# Substitutions in an antibody Fv against an acyl carrier protein

The target is an acyl carrier protein from Hyphomicrobiales.

Target sequence: MSDVSQRLMQLLEKQTGKSFADLDPATEFEAMGIDSFDFIELLFLIEDEFGVEIDYRANDVASRLKRVGDVVAIVEERVAAKDEGMMMGALPAAAS

Starting Fv, with heavy (H:) and light (L:) chains each numbered sequentially: VH: QVQLLQSGAELVRPGASVTLSCKASGYTFKYYTMHWVKQTPVRGLDWIGAFESRKGSSASNQKVKGRAILTADKSSSTAYMELRSLTSEDSAVYYCTRSLRQLALDVWGTGTTVTVSS VL: DVLMTQTPLSLPVSLGGQASISCRSSQSLLDEFGDNLLEWYLQKPGQSPKLLIYKASNRDSGVPDRFSGSGSGTDFTLKISRVETEDLGVYYCFQRLQEPHTFGGGTKLEIK

The two are predicted to dock like this:
């Protein structure tokens, strides 16, 4: 289990108040009783925890943030992009 | 449990200013935008403006033309609306209500009655 | 500004009957992601407004399934089946696509 996955599970437990000891990447947020408001709050918590930005509208349009694994993947991608930007000093220089 | 508790009724004179407060509890205040809505019997509900604590930005209805100053204090989870240069047309019930990004106004405050007496 | 027109202004109904409320906007409320940013609120006598429907057709948590929203673009409808006394009050539509955000004029649901 990656460091991102571990920290993400901790945030999910904090946000929902539920224990996720057996949570897997295929688990859907709706099946966990997480509504749209809870989900957006979770994304803010993730942004604060990892120091990244998530474009939830663009990623949500095709239900791409439906499962726990989907969120893990986007966070890992954004963390990797942030680390590359620090090394290269250049990206992803999307408008502020 | 999520709550928005608004300050008590205000009786003010024309030309004065008033500051209304809206204390939030039960959620992470800085992630939500606070909206202010005016209600009169004649016009019904009118959106005044909103303040986004995370970015420190505000928007307001041009009909109030800068007379409404929207702020918040994240440390006390309290939103404020100052209305300046009051007239009798500002007599109304004022609500605070929250939103999370594009989602709806899911929780409303208790309302504050402002009466501007001549 | 987006003008929101509600009809009727007053809607008398029998208990257990059906109600239908229309809301029309002066321009499309469909956003670039395919969502209609139209909401429905109920204000019961002496209370604050309460969210019923968001994105035109989604019921808020705890809202009975006898409430349904429909429509797209500029023409929206709220339907209430099996009207109960707790449904009485003023219904407002509200657009969140453009600032300033704007409410409809309201529809008072009352018993015949």
């Amino acid at each position: 289990m990656s460091d991102v996955s571990q920290r993400l599970m901790q945030l999910l437990e904090k946000q929902t108040g539920k224990s996720f000891a057996d949570l897997d990447p295929a688990t859907e947020f709706e099946a966990m009783g997480i509504d749209s408001f809870d989900f957006i709050e979770l994304l803010f918590l993730i942004e604060d925890e990892f120091g990244v930005e998530i474009d939830y509208r663009a990623n949500d349009v095709a239900s791409r943030l439906k499962r726990v694994g989907d969120v893990v993947a986007i966070v890992e991608e954004r963390v990797a992009a942030k680390d590359e930007g620090m090394m290269m000093g250049a990206l992803p220089a999307a408008a502020s | 449990q999520v709550q928005l508790l608004q300050s008590g009724a205000e009786l003010v004179r024309p030309g004065a200013s008033v500051t209304l407060s809206c204390k939030a509890s039960g959620y992470t205040f800085k992630y939500y935008t606070m909206h202010w809505v005016k209600q009169t019997p004649v016009r019904g509900l009118d959106w005044i403006g909103a303040f986004e604590s995370r970015k420190g930005s505000s928007a307001s209805n041009q009909k109030v033309k800068g007379r409404a100053i929207l702020t918040a204090d994240k440390s006390s989870s309290t939103a404020y609306m100052e209305l300046r240069s009051l007239t009798s047309e500002d007599s109304a019930v004022y609500y605070c209500t929250r939103s999370l990004r594009q989602l709806a106004l899911d929780v409303w405050g208790t309302g504050t009655t402002v009466t501007v007496s001549s | 500004d987006v003008l929101m027109t509600q009809t009727p202004l007053s809607l008398p109904v029998s208990l257990g009957g059906q109600a239908s409320i229309s809301c029309r906007s002066s321009q499309s409320l469909l956003d670039e992601f395919g969502d209609n940013l139209l909401e429905w609120y109920l204000q019961k006598p002496g209370q604050s407004p309460k969210l019923l429907i968001y994105k035109a057709s989604n019921r808020d948590s705890g809202v009975p399934d006898r409430f349904s929203g429909s429509g797209s673009g500029t023409d929206f409808t709220l339907k209430i089946s099996r009207v109960e006394t707790e449904d009485l009050g003023v219904y407002y539509c509200f657009q969140r696509l453009q600032e300033p955000h704007t409410f409809g004029g309201g529809t008072k649901l009352e018993i015949k």

All structures and effects on binding are computed, so they are plausible estimates rather than measurements.

## L:F33L

L:F33, in CDR-L1, rests against target R57, A58 and V61. The predicted effect of leucine on binding is negative, so the starting design remains the reference. Leucine touches target D60 instead, which suggests that a broad ring covers the original patch better.

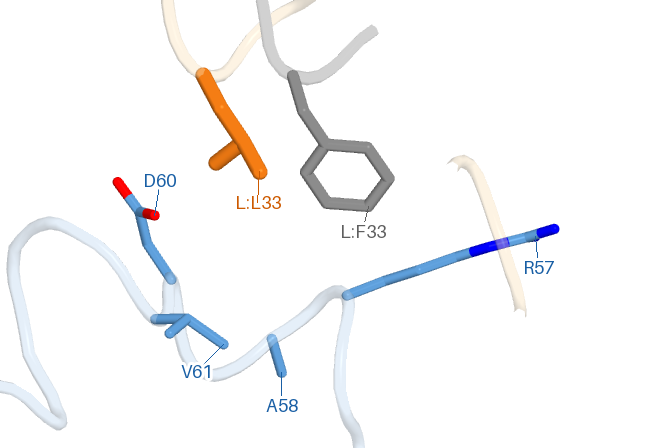
L:F33L, with the old side chain gray, the new one orange, and target R57, A58, D60 and V61 blue. Only one of the repeated predictions is pictured each time, with dashes for its possible hydrogen bonds; the description keeps to bonds found in a majority of the models.

## H:R54W

H:R54, in CDR-H2, lies against target F44 and forms salt bridges with E47 and D48. Placed in the reference, tryptophan seems highly unfavorable to predicted binding. The mutant has no reliably modelled pose, but a bulky, neutral ring is probably a poor partner for these acids.

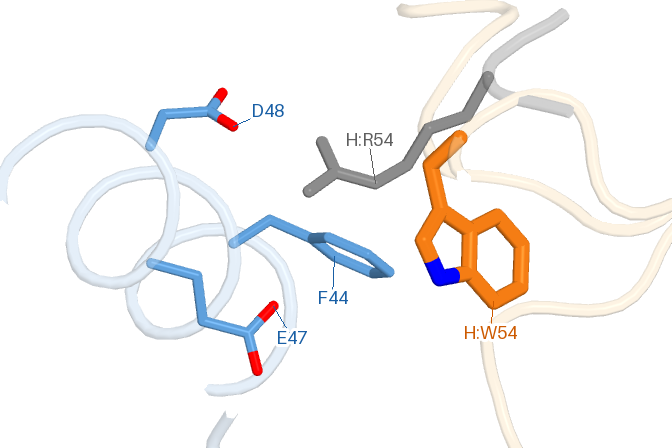
H:R54W beside target F44, E47 and D48.

## H:R54F

Phenylalanine puts a smaller ring in place of the same arginine, beside target F44, E47 and D48. The predicted change in binding is a large decrease. The pose is again uncertain, and the lost positive charge is a likely shared cause.

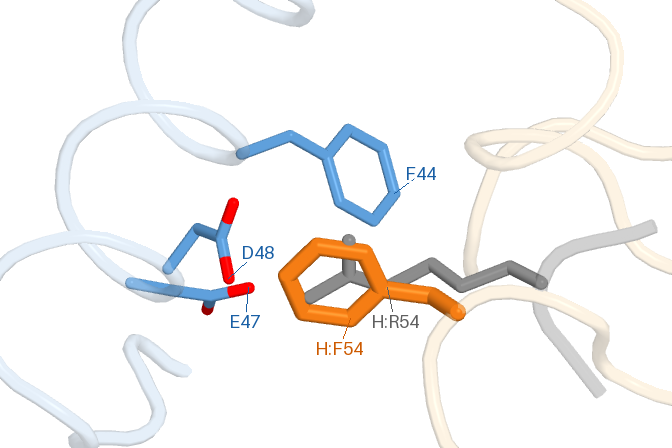
H:R54F beside target F44, E47 and D48.

## H:Q102H

H:Q102, in CDR-H3, touches target Y56 and R57 and forms a hydrogen bond with Y56. With histidine, the model predicts improved binding, and this mutant becomes the reference.

Histidine keeps both neighbors but lacks the hydrogen bond, and H:R101 also loses contact with target Y56. The contacts do not explain the gain, although a flat, rigid ring may fit here better than a flexible amide.

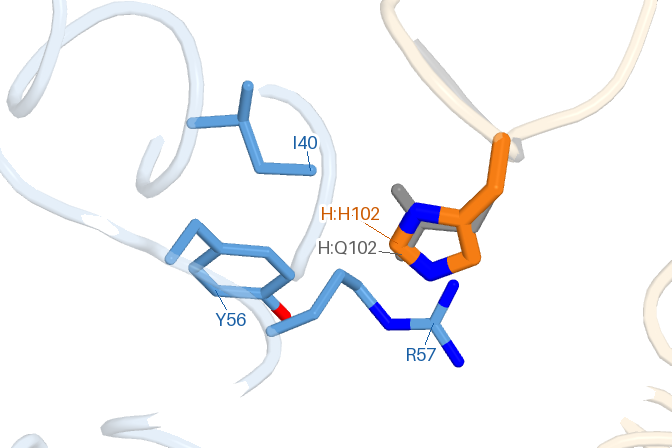
H:Q102H with target I40, Y56 and R57.

## H:Y31V

H:Y31, in CDR-H1, lies across target F44, L45 and D48, with a hydrogen bond to D48. The computed effect of valine on binding is strongly negative. No dependable pose emerges. Valine is probably too short to span this helical surface, and its side chain cannot form a hydrogen bond.

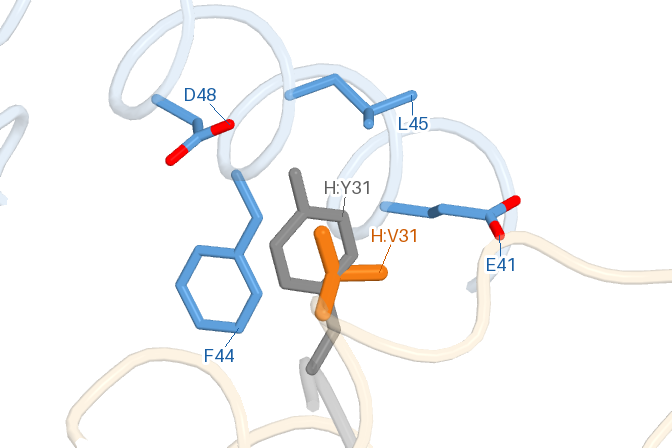
H:Y31V with target E41, F44, L45 and D48.

## H:Y31M

Methionine offers a longer, flexible replacement for the same tyrosine against target F44, L45 and D48. In the model, it appears very unfavorable to binding. The mutant cannot be placed with confidence, but hydrophobic length alone seems insufficient to replace the ring and its hydroxyl.

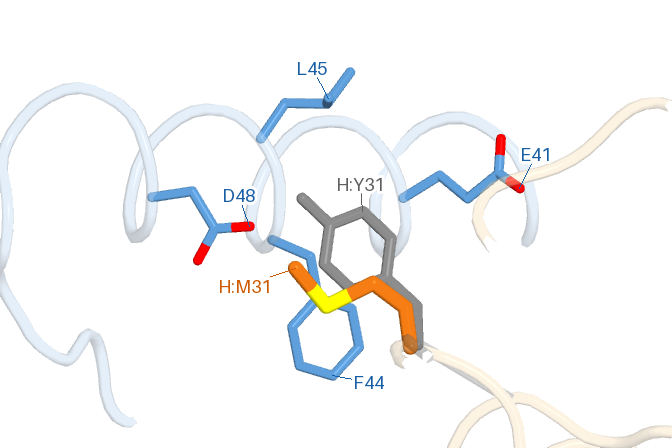
H:Y31M, laid onto the reference pose, with target E41, F44, L45 and D48.

## H:L100Y

H:L100, in CDR-H3, sits among the hydrophobic target residues F37, I40 and F44. For tyrosine, the expected change in binding is a steep decrease. The geometry of the complex is unresolved, though a long ring with a polar tip plausibly crowds this nonpolar site.

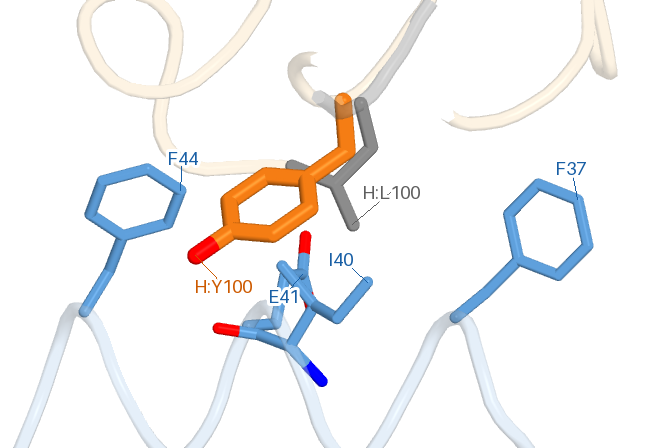
H:L100Y, laid onto the reference pose, with target F37, I40, E41 and F44.

## H:R54H

Histidine now replaces the arginine that touches target F44 and pairs with E47 and D48. The model predicts impaired binding, though less severely than with tryptophan or phenylalanine.

Histidine retains contact with F44 but forms no salt bridge. Its small, polar ring may be easier to accommodate near the acids, yet it is mostly uncharged at neutral pH.

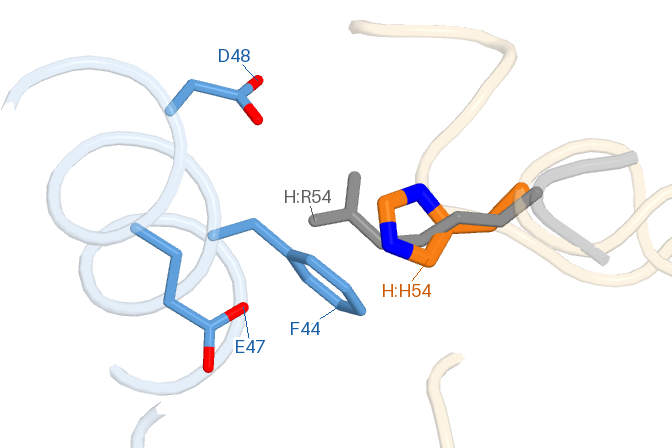
H:R54H beside target F44, E47 and D48.

## H:K30F

H:K30, in CDR-H1, forms a salt bridge with target D48. Phenylalanine has a strongly negative effect on predicted binding. There is no trustworthy pose to inspect, but the result fits the idea that this acidic end of the helix favors positive partners.

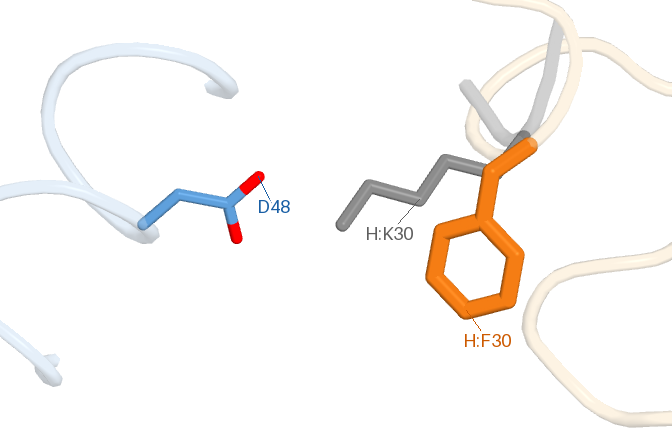
H:K30F, laid onto the reference pose, with target D48.

## H:L103I

H:L103, in CDR-H3, nestles against target S36, F37 and I40. Isoleucine seems highly unfavorable to modelled binding. The pose is uncertain, so contacts offer no explanation. Because the two residues are isomers, shape is the likely cause: branching next to the backbone may disturb the loop or its fit.

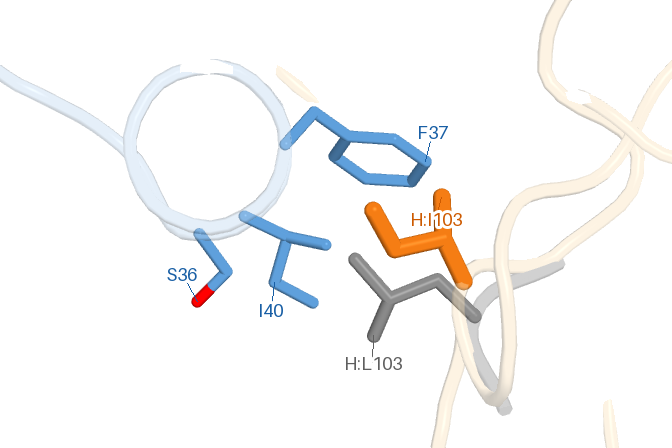
H:L103I, laid onto the reference pose, with target S36, F37 and I40.

## H:L100I and L:F33Y

In the reference, which still carries only H:Q102H, H:L100 touches target F37, I40 and F44, while L:F33 touches R57 and V61. With isoleucine and tyrosine in their respective places, the predicted change in binding is an increase. Both substitutions are carried forward.

H:I100 keeps target I40 and F44 and exchanges F37 for E41, while L:Y33 keeps R57 and V61. Preserving aliphatic character at one site and a ring at the other may explain the contrast with H:L100Y and L:F33L. Neither substitution is tested alone, so the gain belongs to the pair.

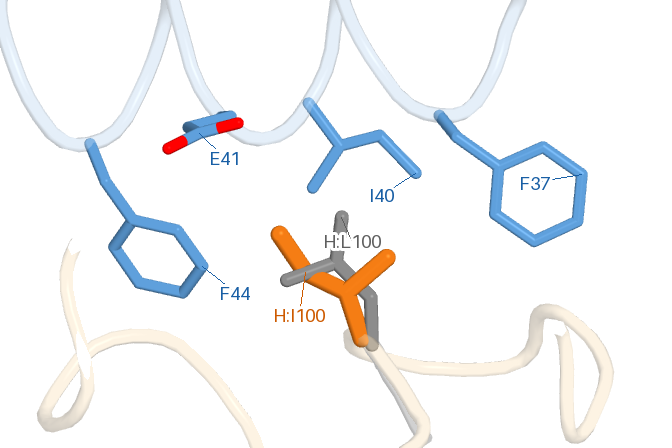
H:L100I with target F37, I40, E41 and F44.

## H:Y31F and H:R54Y

This mutant removes the hydroxyl from H:Y31, which has a hydrogen bond to target D48, and puts tyrosine in place of H:R54, which pairs with E47 and D48. The model predicts greatly impaired binding, and the reference stands.

H:F31 still covers target F44, L45 and D48, and H:Y54 still touches F44, but the hydrogen bond and salt bridges disappear. L:Y33 also loses target V61. Packing apparently cannot replace the polar interactions. However, H:R54 substitutions fare poorly on their own, so the value of the hydroxyl remains unknown.

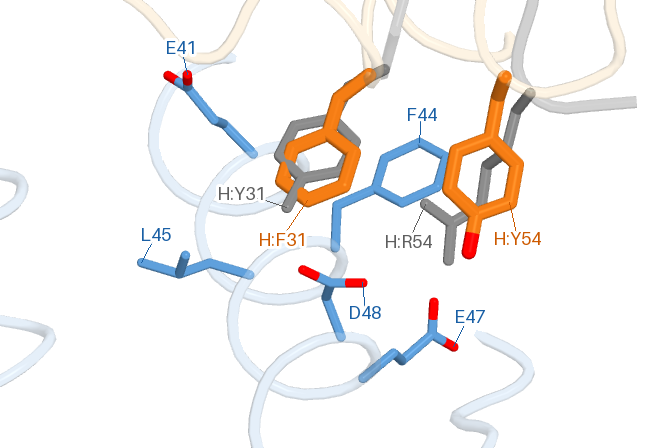
H:Y31F and H:R54Y with target E41, F44, L45, E47 and D48.

## L:D60F

L:D60, in CDR-L2, only grazes target F37. The predicted effect of phenylalanine on binding is positive, and this mutant becomes the reference.

The new ring packs against F37. Aspartate is costly to shield from water and offers little to a nonpolar neighbor, so the gain probably comes from burying hydrophobic surface.

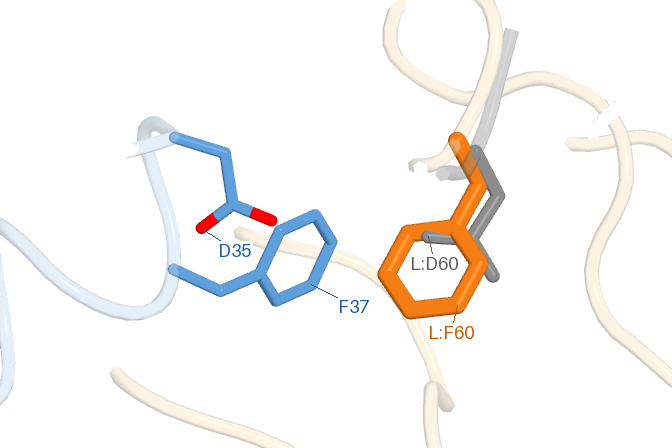
L:D60F with target D35 and F37.

## H:A104I and L:F60M

H:A104, in CDR-H3, makes marginal contact with target F37, against which L:F60 now rests. Introduced together, isoleucine and methionine appear very unfavorable to computed binding, and neither is kept.

Neither new side chain holds a steady contact with the target, and the pose shifts. H:Y32 loses its packing against target E41, H:H102 against Y56, and H:L103 against S36. Added bulk in the loop, loss of the light chain ring, or both could be responsible.

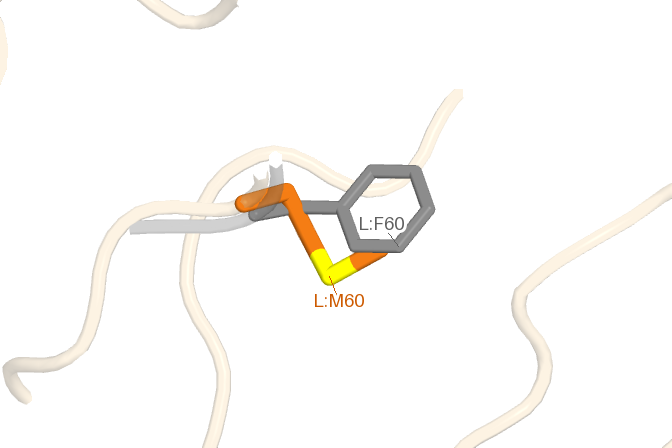
L:F60M, with the reference binder laid onto the new pose and no target residue near enough to draw.

## H:A104L and L:D35W

Leucine replaces H:A104 at the edge of target F37, and tryptophan replaces L:D35, a CDR-L1 residue that forms a salt bridge with target R57. The predicted change in binding is a large decrease, so the reference is unchanged.

H:L104 packs against target F37, and L:W35 against R57 and V61. H:R101 gains contact with target Y56 and a hydrogen bond to the I54 backbone, while L:Y33 reaches A58. However, the salt bridge is gone, H:H102 leaves target Y56 and R57, and H:L103 leaves S36. These losses probably outweigh the new contacts, although the two substitutions cannot be judged separately.

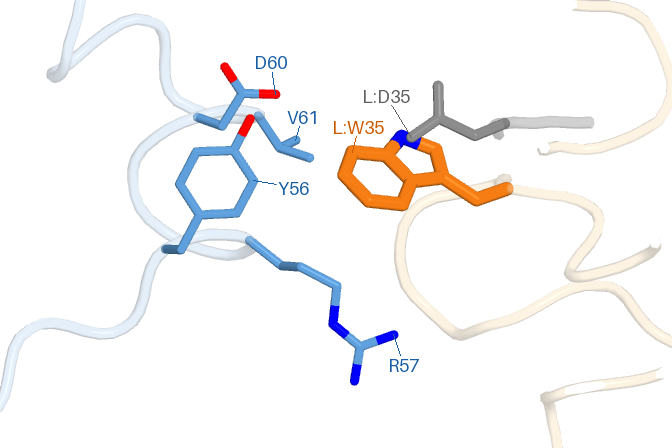
L:D35W with target Y56, R57, D60 and V61.

## The resulting design

The best design carries H:L100I, H:Q102H, L:F33Y and L:D60F. It is predicted to bind far better than the starting Fv, and its interface is modelled with moderate confidence.

Final sequence: VH: QVQLLQSGAELVRPGASVTLSCKASGYTFKYYTMHWVKQTPVRGLDWIGAFESRKGSSASNQKVKGRAILTADKSSSTAYMELRSLTSEDSAVYYCTRSIRHLALDVWGTGTTVTVSS VL: DVLMTQTPLSLPVSLGGQASISCRSSQSLLDEYGDNLLEWYLQKPGQSPKLLIYKASNRFSGVPDRFSGSGSGTDFTLKISRVETEDLGVYYCFQRLQEPHTFGGGTKLEIK

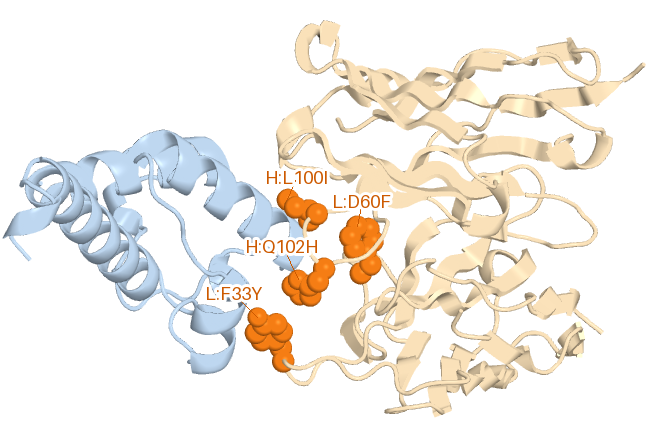
The final complex, with the target pale blue, the binder pale orange, and side chains that differ from the start as orange spheres.

## What the target asks of a binder

Near target E47 and D48, the predictions favor positive side chains. In the final design, H:K30 and H:R54 pair with D48, and H:R101 pairs with E47. Tyrosine at H:31 joins this polar patch to the neighboring F44 and L45.

Over target F37, I40 and F44, they favor closely fitted hydrophobic residues: an aliphatic side chain at H:100, leucine at H:103 and phenylalanine at L:60. Framework residues L:L51 and L:Y54 help to enclose F37. Around target Y56, R57 and V61, they favor histidine at H:102 and an aromatic ring at L:33, with L:D31 and L:D35 balancing the charge of R57.

The predictions disfavor exchanging salt bridges for aromatic rings, removing the ring at H:31 or L:33, and placing tyrosine at H:100 or isoleucine at H:103. Enlarging H:A104 is also suspect, although that evidence comes only from paired substitutions.